Student: The target is a Roadblock/LAMTOR2 domain-containing protein from Chloroflexota: MDSKQVLTRTKAGRRFMGFMRALNRGSEQDVRGLVENDITDDALNAHSAEVWEAQLQYIRAMSGGLRVVNVIAEDEYRVVVLMQAHDNERLHVIDMAVEEDFPHRVAQFIQRLA

The starting antibody Fv, numbered sequentially along each chain, is: VH: EVQLVQSGRGLVRPGGSLRLSCAASGFILSFYFMSWVRQGPGMGLEWVSTISEDGSSTYYVDSVKGRFTISRDNSKDTLFLHMTSLRAEDTAVYYCAKHSVIPASPNYFRSWGQGTLVTVSS VL: DIVMTQSPSTLSASVGDRVTITCRASQSAYKWLAWYQQKPGKAPKLLMYKASTLRTGVPSRFSGSGSGTEFTLTISSLQTDDFATYYCQKYHNNQFTFGPGTKVEIK

Predicted starting complex, target first:
Amino acid sequence: MDSKQVLTRTKAGRRFMGFMRALNRGSEQDVRGLVENDITDDALNAHSAEVWEAQLQYIRAMSGGLRVVNVIAEDEYRVVVLMQAHDNERLHVIDMAVEEDFPHRVAQFIQRLA
Amino acid sequence: EVQLVQSGRGLVRPGGSLRLSCAASGFILSFYFMSWVRQGPGMGLEWVSTISEDGSSTYYVDSVKGRFTISRDNSKDTLFLHMTSLRAEDTAVYYCAKHSVIPASPNYFRSWGQGTLVTVSS
Amino acid sequence: DIVMTQSPSTLSASVGDRVTITCRASQSAYKWLAWYQQKPGKAPKLLMYKASTLRTGVPSRFSGSGSGTEFTLTISSLQTDDFATYYCQKYHNNQFTFGPGTKVEIK
Repeated sequence: MDSKQVLTRTKAGRRFMGFMRALNRGSEQDVRGLVENDITDDALNAHSAEVWEAQLQYIRAMSGGLRVVNVIAEDEYRVVVLMQAHDNERLHVIDMAVEEDFPHRVAQFIQRLA
Repeated sequence: EVQLVQSGRGLVRPGGSLRLSCAASGFILSFYFMSWVRQGPGMGLEWVSTISEDGSSTYYVDSVKGRFTISRDNSKDTLFLHMTSLRAEDTAVYYCAKHSVIPASPNYFRSWGQGTLVTVSS
Repeated sequence: DIVMTQSPSTLSASVGDRVTITCRASQSAYKWLAWYQQKPGKAPKLLMYKASTLRTGVPSRFSGSGSGTEFTLTISSLQTDDFATYYCQKYHNNQFTFGPGTKVEIK
């Protein structure tokens, strides 16, 4: 099954695609927008907005952008996706979960090298 | 759609053993903490046991420690409760339950199985 | 360790009534409280969590409030679908504790 088709079927998948599209654009405004609008209040209480922005900016800078290689696992509220960095072709795993009730904002975002 | 389908009822004598199962569909079992919660006849709800996503951590209410074992087989999307040394006070409907997706604070039972009646009597 | 109480234990009410159920915990330093609705012969259903956050699909006539050791569930205008038993539930240190339940019956 095409990874884009898989990622457009669930709330987590759709949020993931939108989140990664904005992160891949990579401007300070795009990253600020993600943190201000797309992350749950609980996740922002655990790590400040400034920490979130710095981590996302670092991921964008070190990779040059990430493209989907394969969907490792997906359900309605969590996805684990294999990604490849544009600039150095290194593989990353993104493990993203969204809150289970509307508006399904990002509750967890974990990046690691594969 | 999230579904938790439990094994059928059990009748056991005191001192006996029984293994309950709970089959998951519509979600990836290995993403979630899972629990068993029971309810005696005419009684309220009592949490029994919780297991972490990969099974590395398990937790039990004091009254069942050493007698009950929670386990999971993530490759078959199935949760288990192995009960031994059963007592009359273990008579209850046993529910399996899926926790919320937020792992740092897994404090809500969002989806529940239909329940399995376990009767412990002579 | 943790004791949960609910009041009243049973409540008789008519359609349209405002209903308030109270849950109290013996220790004050927790903020993770959920409410469940259970009808006879059925599994419980989660209504709300974090004391006041409604689960998607729960009618807006349900509301929750409280913090620390005292929490309330309010049904602003009771409907026929709301006759059930309601349980509060607290999480602390990898343990879950339910209140004893409040049965809401038709008057």

Tutor: All the structures and effects on binding discussed here are computed predictions, not measurements.

Student: What does light R55Y do in the first round?

Tutor: Light R55Y is predicted to be very harmful. The arginine, in CDR-L2, only grazes target D101, yet with tyrosine there the antibody can no longer be placed reliably on the target. So faint a contact hardly explains that, though losing a positive charge near an acidic loop may matter. The starting design remains our reference, the best so far and the base for further mutations.

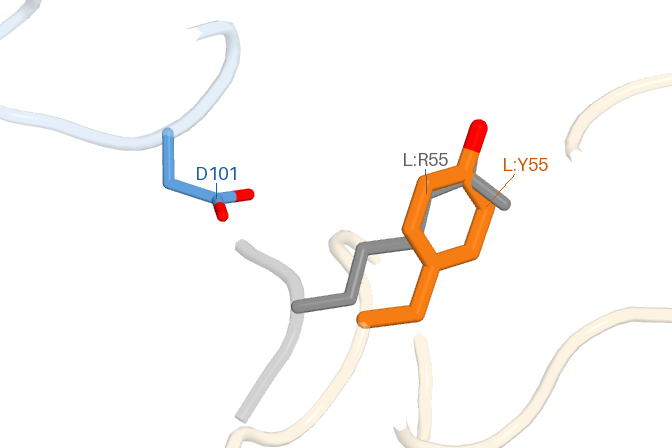
Light R55Y is shown near target D101, with the old side chain in gray, the new one in orange and the target in blue. These views use one predicted model apiece and draw its polar contacts as dashes; the discussion ignores those that don't recur across predictions.

Student: What about heavy I102V together with light Y30G?

Tutor: With this pair, the modelled interface improves. At heavy 102 in CDR-H3, valine rests against target A107 as the larger isoleucine does, while light 30 in CDR-L1 has no lasting contact as either tyrosine or glycine. Elsewhere, heavy F27 loses its packing against target D75. These contacts don't account for the gain, and neither mutation can take the credit alone. Both enter the reference.

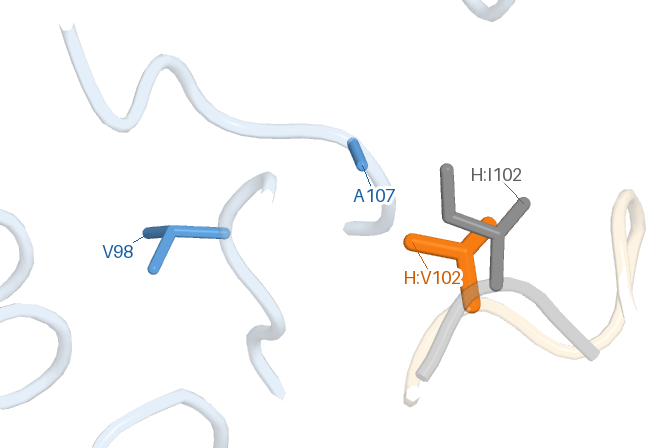
Heavy I102V is shown with target V98 and A107.

Student: How does heavy Y32V fare?

Tutor: Predicted binding is much weaker. This CDR-H1 tyrosine lies against target D75 and hydrogen-bonds to it, whereas valine, short and without a hydroxyl, makes no stable contact. Heavy F31 also loses its contact with target E74, and heavy E53 its salt bridge with target R78, which suggests that the tyrosine helps seat the surrounding surface. The reference keeps Y32.

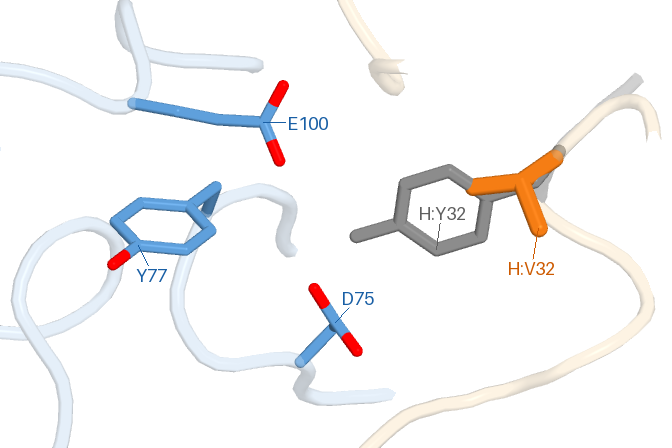
Heavy Y32V appears alongside target D75, Y77 and E100.

Student: And heavy I28K, in the same loop?

Tutor: Heavy I28K is predicted to be helpful. Isoleucine touches A73, E74 and D75 on a target strand, with a backbone hydrogen bond to D75. Lysine keeps that bond and, in this round, packs against D75 alone. Its positive charge may suit the acidic stretch, although no salt bridge appears. The reference now includes K28.

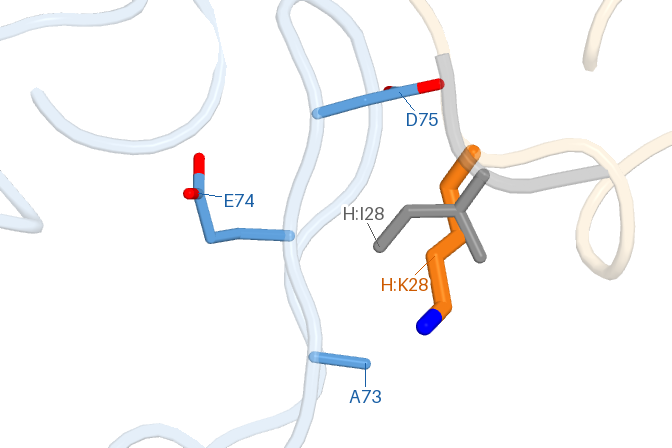
Heavy I28K is drawn with target A73, E74 and D75.

Student: What happens with heavy F33S?

Tutor: Predicted binding is stronger. Neither phenylalanine nor serine at this CDR-H1 position engages the target consistently, so the contacts leave the result unexplained. Replacing a bulky ring with a small polar group might let the neighboring loops settle differently. S33 is carried forward.

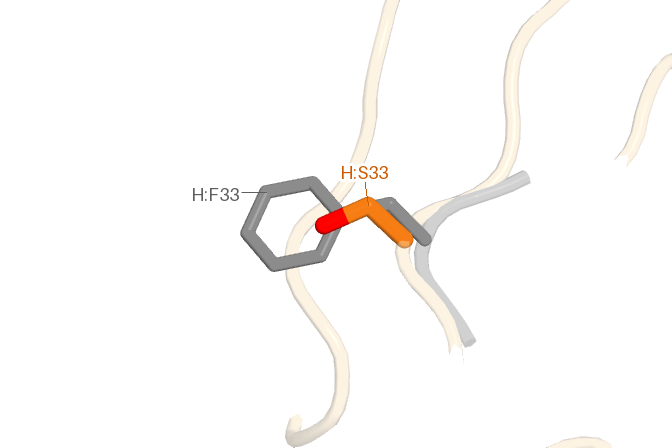
Heavy F33S is shown with no target residue near enough to draw.

Student: Suppose heavy F31W is combined with light R55Y?

Tutor: The modelled interface deteriorates sharply. In the reference, heavy F31 in CDR-H1 nestles among target A73, E74, D75, R78 and V80, with a backbone hydrogen bond to R78, while light R55 just brushes target D101. The double mutant has no dependable binding arrangement. Tryptophan could be too bulky, but light R55Y is already very harmful alone in the first round, so we can't judge tryptophan separately. Neither mutation is kept.

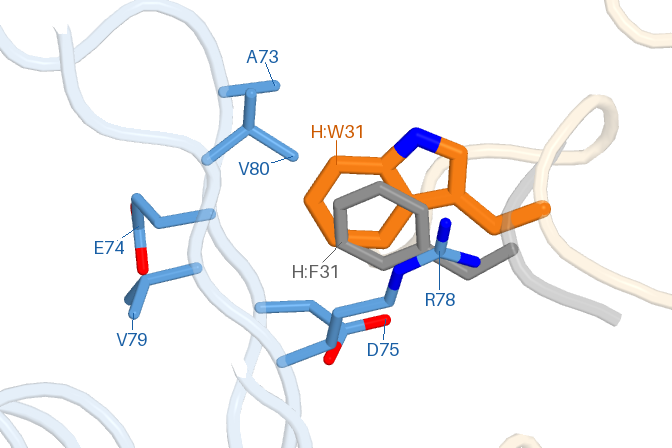
Heavy F31W is shown among target A73, E74, D75, R78, V79 and V80.

Student: What comes of heavy N107G with heavy Y108E?

Tutor: Together they are predicted to be helpful. Both positions are in CDR-H3, and neither holds a contact with the target before or after, so any effect is probably indirect. Glycine allows more backbone shapes, and glutamate replaces an aromatic ring with a charge, but this round can't tell us which matters. Both join the reference.

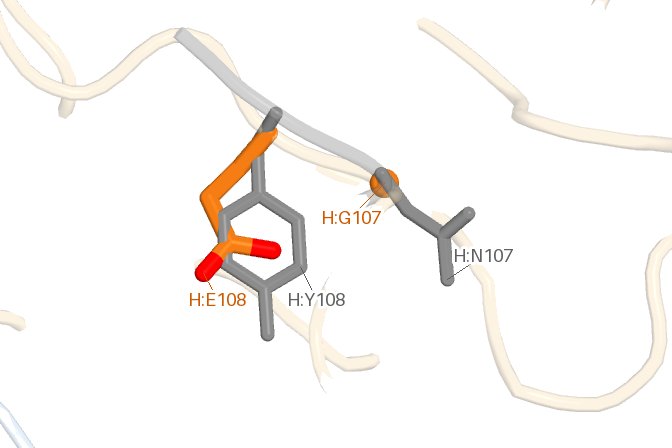
Heavy N107G and Y108E are shown with no target residue within drawing range.

Student: What does heavy F31Q do?

Tutor: It makes predicted binding far weaker. The phenylalanine ring spans target A73 and V80 along with E74, D75 and R78, and with glutamine no trustworthy complex emerges. A flexible polar amide is probably a poor substitute for a flat surface that covers nonpolar residues and the carbon portions of charged ones. The reference is unchanged.

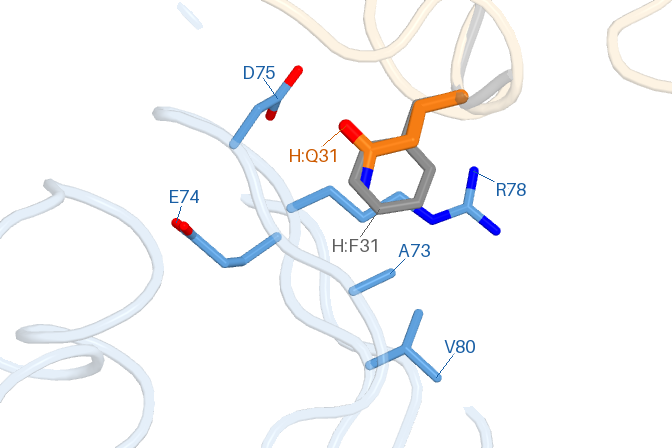
Heavy F31Q is overlaid on the reference pose beside target A73, E74, D75, R78 and V80.

Student: How about heavy K28N plus heavy F31Y?

Tutor: That combination is predicted to be very harmful. In the current reference, heavy K28 touches target A73 and D75 and retains its backbone bond, while heavy F31 covers its usual patch. After the mutations, the antibody's position is too uncertain to assign contacts. Tyrosine's extra hydroxyl may fit badly, or losing the lysine may hurt, and the two can't be separated here. Both are left behind.

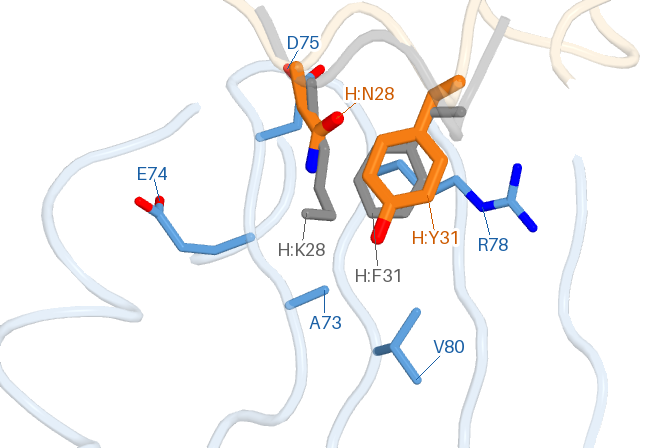
Heavy F31Y and K28N appear with target A73, E74, D75, R78 and V80.

Student: And light F96G?

Tutor: Light F96G is predicted to be harmless, leaving things about level. This CDR-L3 position has no persistent target contact with or without its ring. Light T56 does lose its hydrogen bond to the backbone of target F102, at little apparent cost. With no clear gain, the reference keeps light F96.

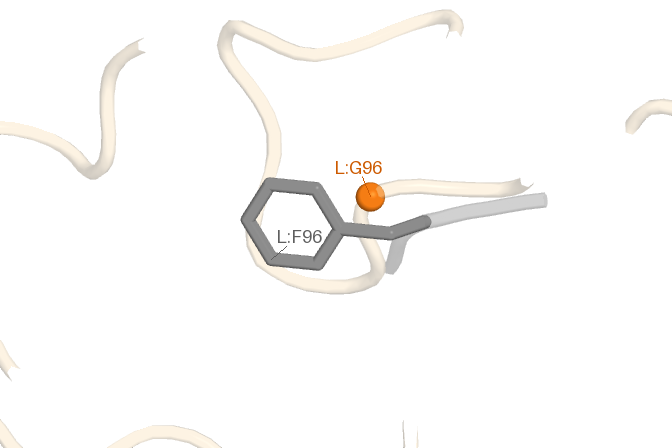
Light F96G is shown with no target residue close enough to include.

Student: What about heavy K98H with light R55Y?

Tutor: Predicted binding is much weaker with these two. Heavy K98 in CDR-H3 forms a salt bridge with target E100, and light R55 skims the adjacent D101, but the mutant finds no convincing placement. Histidine is shorter than lysine and mostly neutral, so it may fail to sustain the bridge. Light R55Y could explain the result by itself, however. The reference stands.

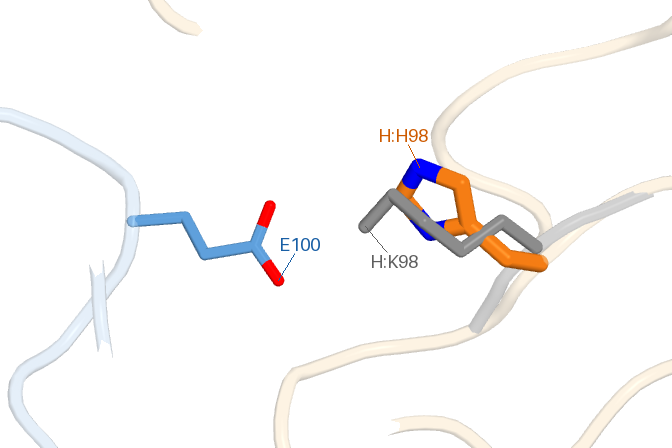
Heavy K98H is superimposed on the reference pose near target E100.

Student: How does a round with heavy F27Y and light T56R turn out?

Tutor: The modelled interface deteriorates greatly. Heavy 27 in CDR-H1 makes only glancing contact with target D75 as either residue. At light 56 in CDR-L2, arginine keeps threonine's packing and backbone hydrogen bond with target D101, but loses the side-chain hydrogen bonds to D101 and to the backbone of target F102. Heavy K28 also slips off target A73. The missing hydroxyl is a plausible cause, though the pairing prevents a firm assignment. Neither mutation goes forward.

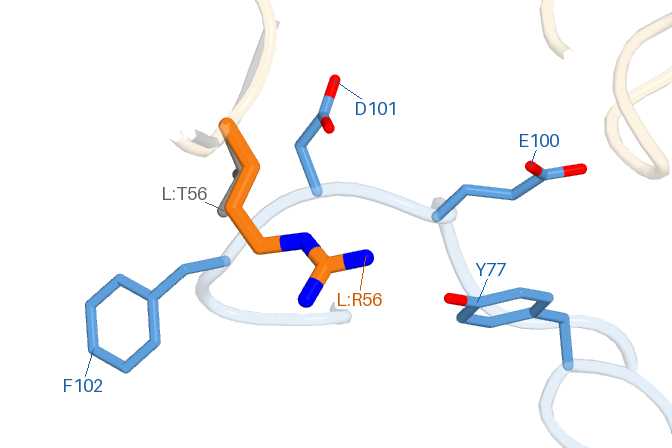
Light T56R is drawn with target Y77, E100, D101 and F102.

Student: What does heavy K98N do on its own?

Tutor: Heavy K98N is predicted to be very harmful. Where lysine pairs with target E100, asparagine leaves the complex without a well-defined arrangement. It is both neutral and shorter, so the position seems to need lysine's charge, its reach or both. The reference keeps the lysine.

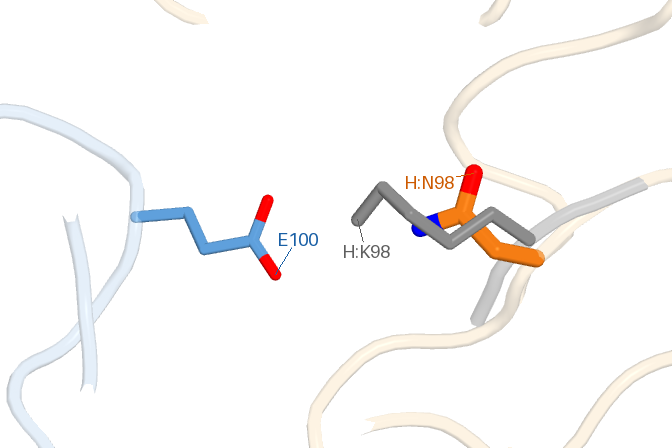
Heavy K98N is laid onto the reference pose beside target E100.

Student: And heavy K98D?

Tutor: Predicted binding is again far weaker. The reference has its salt bridge to target E100, while the aspartate variant can't be positioned with any certainty. A negative charge could repel E100, but neutral asparagine also fares badly, so losing the bridge may be enough. The mutation is dropped.

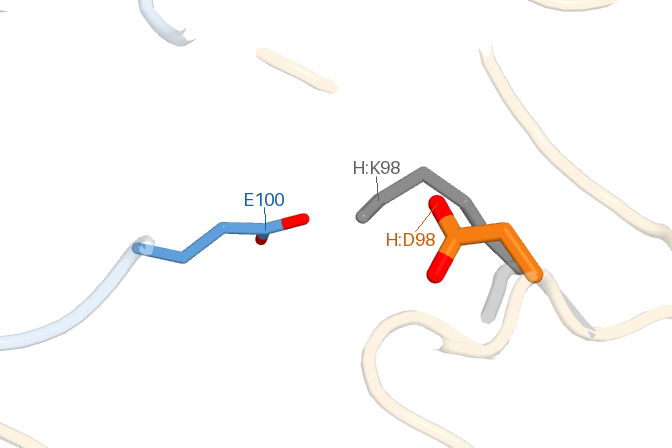
Heavy K98D is overlaid on the reference pose with target E100.

Student: What happens with light T56S?

Tutor: Predicted binding is essentially unchanged. Serine reproduces threonine's packing and hydrogen bonds with target D101, as well as the bond to the backbone of target F102. This suggests that the hydroxyl does the useful work and the methyl group is dispensable, consistent with the arginine round. The reference retains threonine.

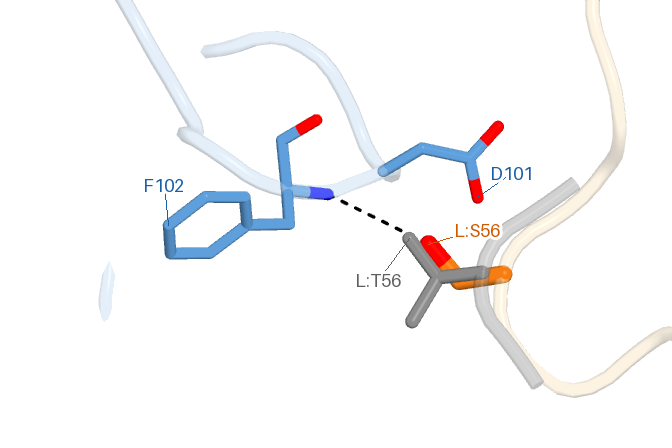
Light T56S is shown next to target D101 and F102.

Student: How does heavy F31L fare?

Tutor: With leucine, the modelled interface deteriorates severely. It still touches target E74 and R78 and makes a backbone hydrogen bond to R78, but lacks phenylalanine's contacts with A73, D75 and V80. Heavy K28 loses target A73 too, and light K31 loses a salt bridge with target D42. Taken with glutamine, this suggests that being nonpolar isn't sufficient and that the ring's breadth matters. The reference stays as it is.

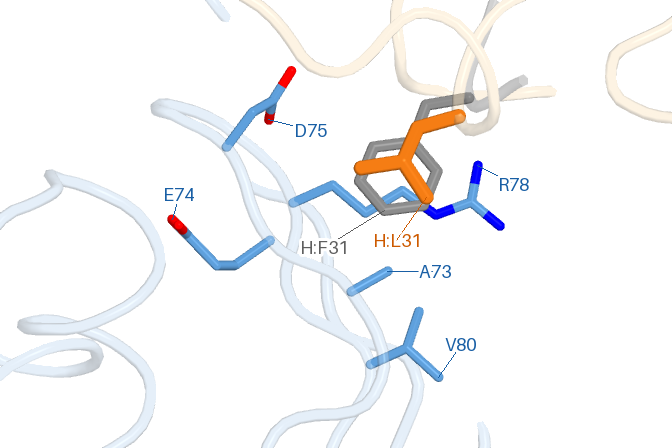
Heavy F31L appears among target A73, E74, D75, R78 and V80.

Student: Which design is best overall?

Tutor: It is the reference carrying heavy I28K, F33S, I102V, N107G and Y108E, plus light Y30G. Its predicted binding is much stronger than that of the starting design, and its interface is modelled with confidence. Its sequence is: VH: EVQLVQSGRGLVRPGGSLRLSCAASGFKLSFYSMSWVRQGPGMGLEWVSTISEDGSSTYYVDSVKGRFTISRDNSKDTLFLHMTSLRAEDTAVYYCAKHSVVPASPGEFRSWGQGTLVTVSS VL: DIVMTQSPSTLSASVGDRVTITCRASQSAGKWLAWYQQKPGKAPKLLMYKASTLRTGVPSRFSGSGSGTEFTLTISSLQTDDFATYYCQKYHNNQFTFGPGTKVEIK

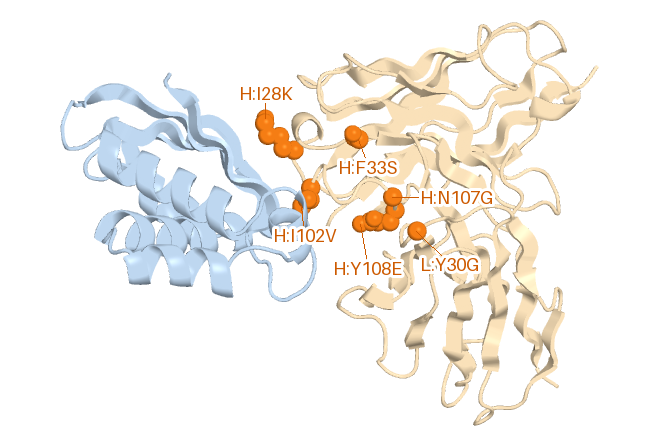
The whole final complex shows the target in pale blue and the antibody in pale orange, with side chains that differ from the start as orange spheres.

Student: So what does this target want from a binder?

Tutor: Along the target's strands, the predictions favor phenylalanine at heavy 31, covering the patch around A73, R78 and V80, and tyrosine at heavy 32, hydrogen-bonding to D75. Beside them, lysine is preferred to isoleucine at heavy 28. At the target's acidic loop, they favor lysine at heavy 98 for E100 and a small hydroxyl side chain, threonine or serine, at light 56 for D101.

Other modelled contacts, not tested by mutation, fit this picture. Heavy R110 pairs with target E100 and D101, light Y49 hydrogen-bonds to D101, and light K31 and K50 pair with D42 on a target helix. Compact nonpolar side chains complete the interface, with heavy V101 against target Y77, R78, A97 and E100, and heavy P103 against target Q108. Between those two, the new heavy V102 rests on target A107.

The predictions argue against glutamine or leucine at heavy 31, valine at heavy 32, asparagine or aspartate at heavy 98, and tyrosine at light 55. Arginine at light 56 is suspect, though seen only in a pair. They favor keeping the aromatic, hydroxyl and positively charged anchors while varying the positions around them, including those with no direct hold on the target.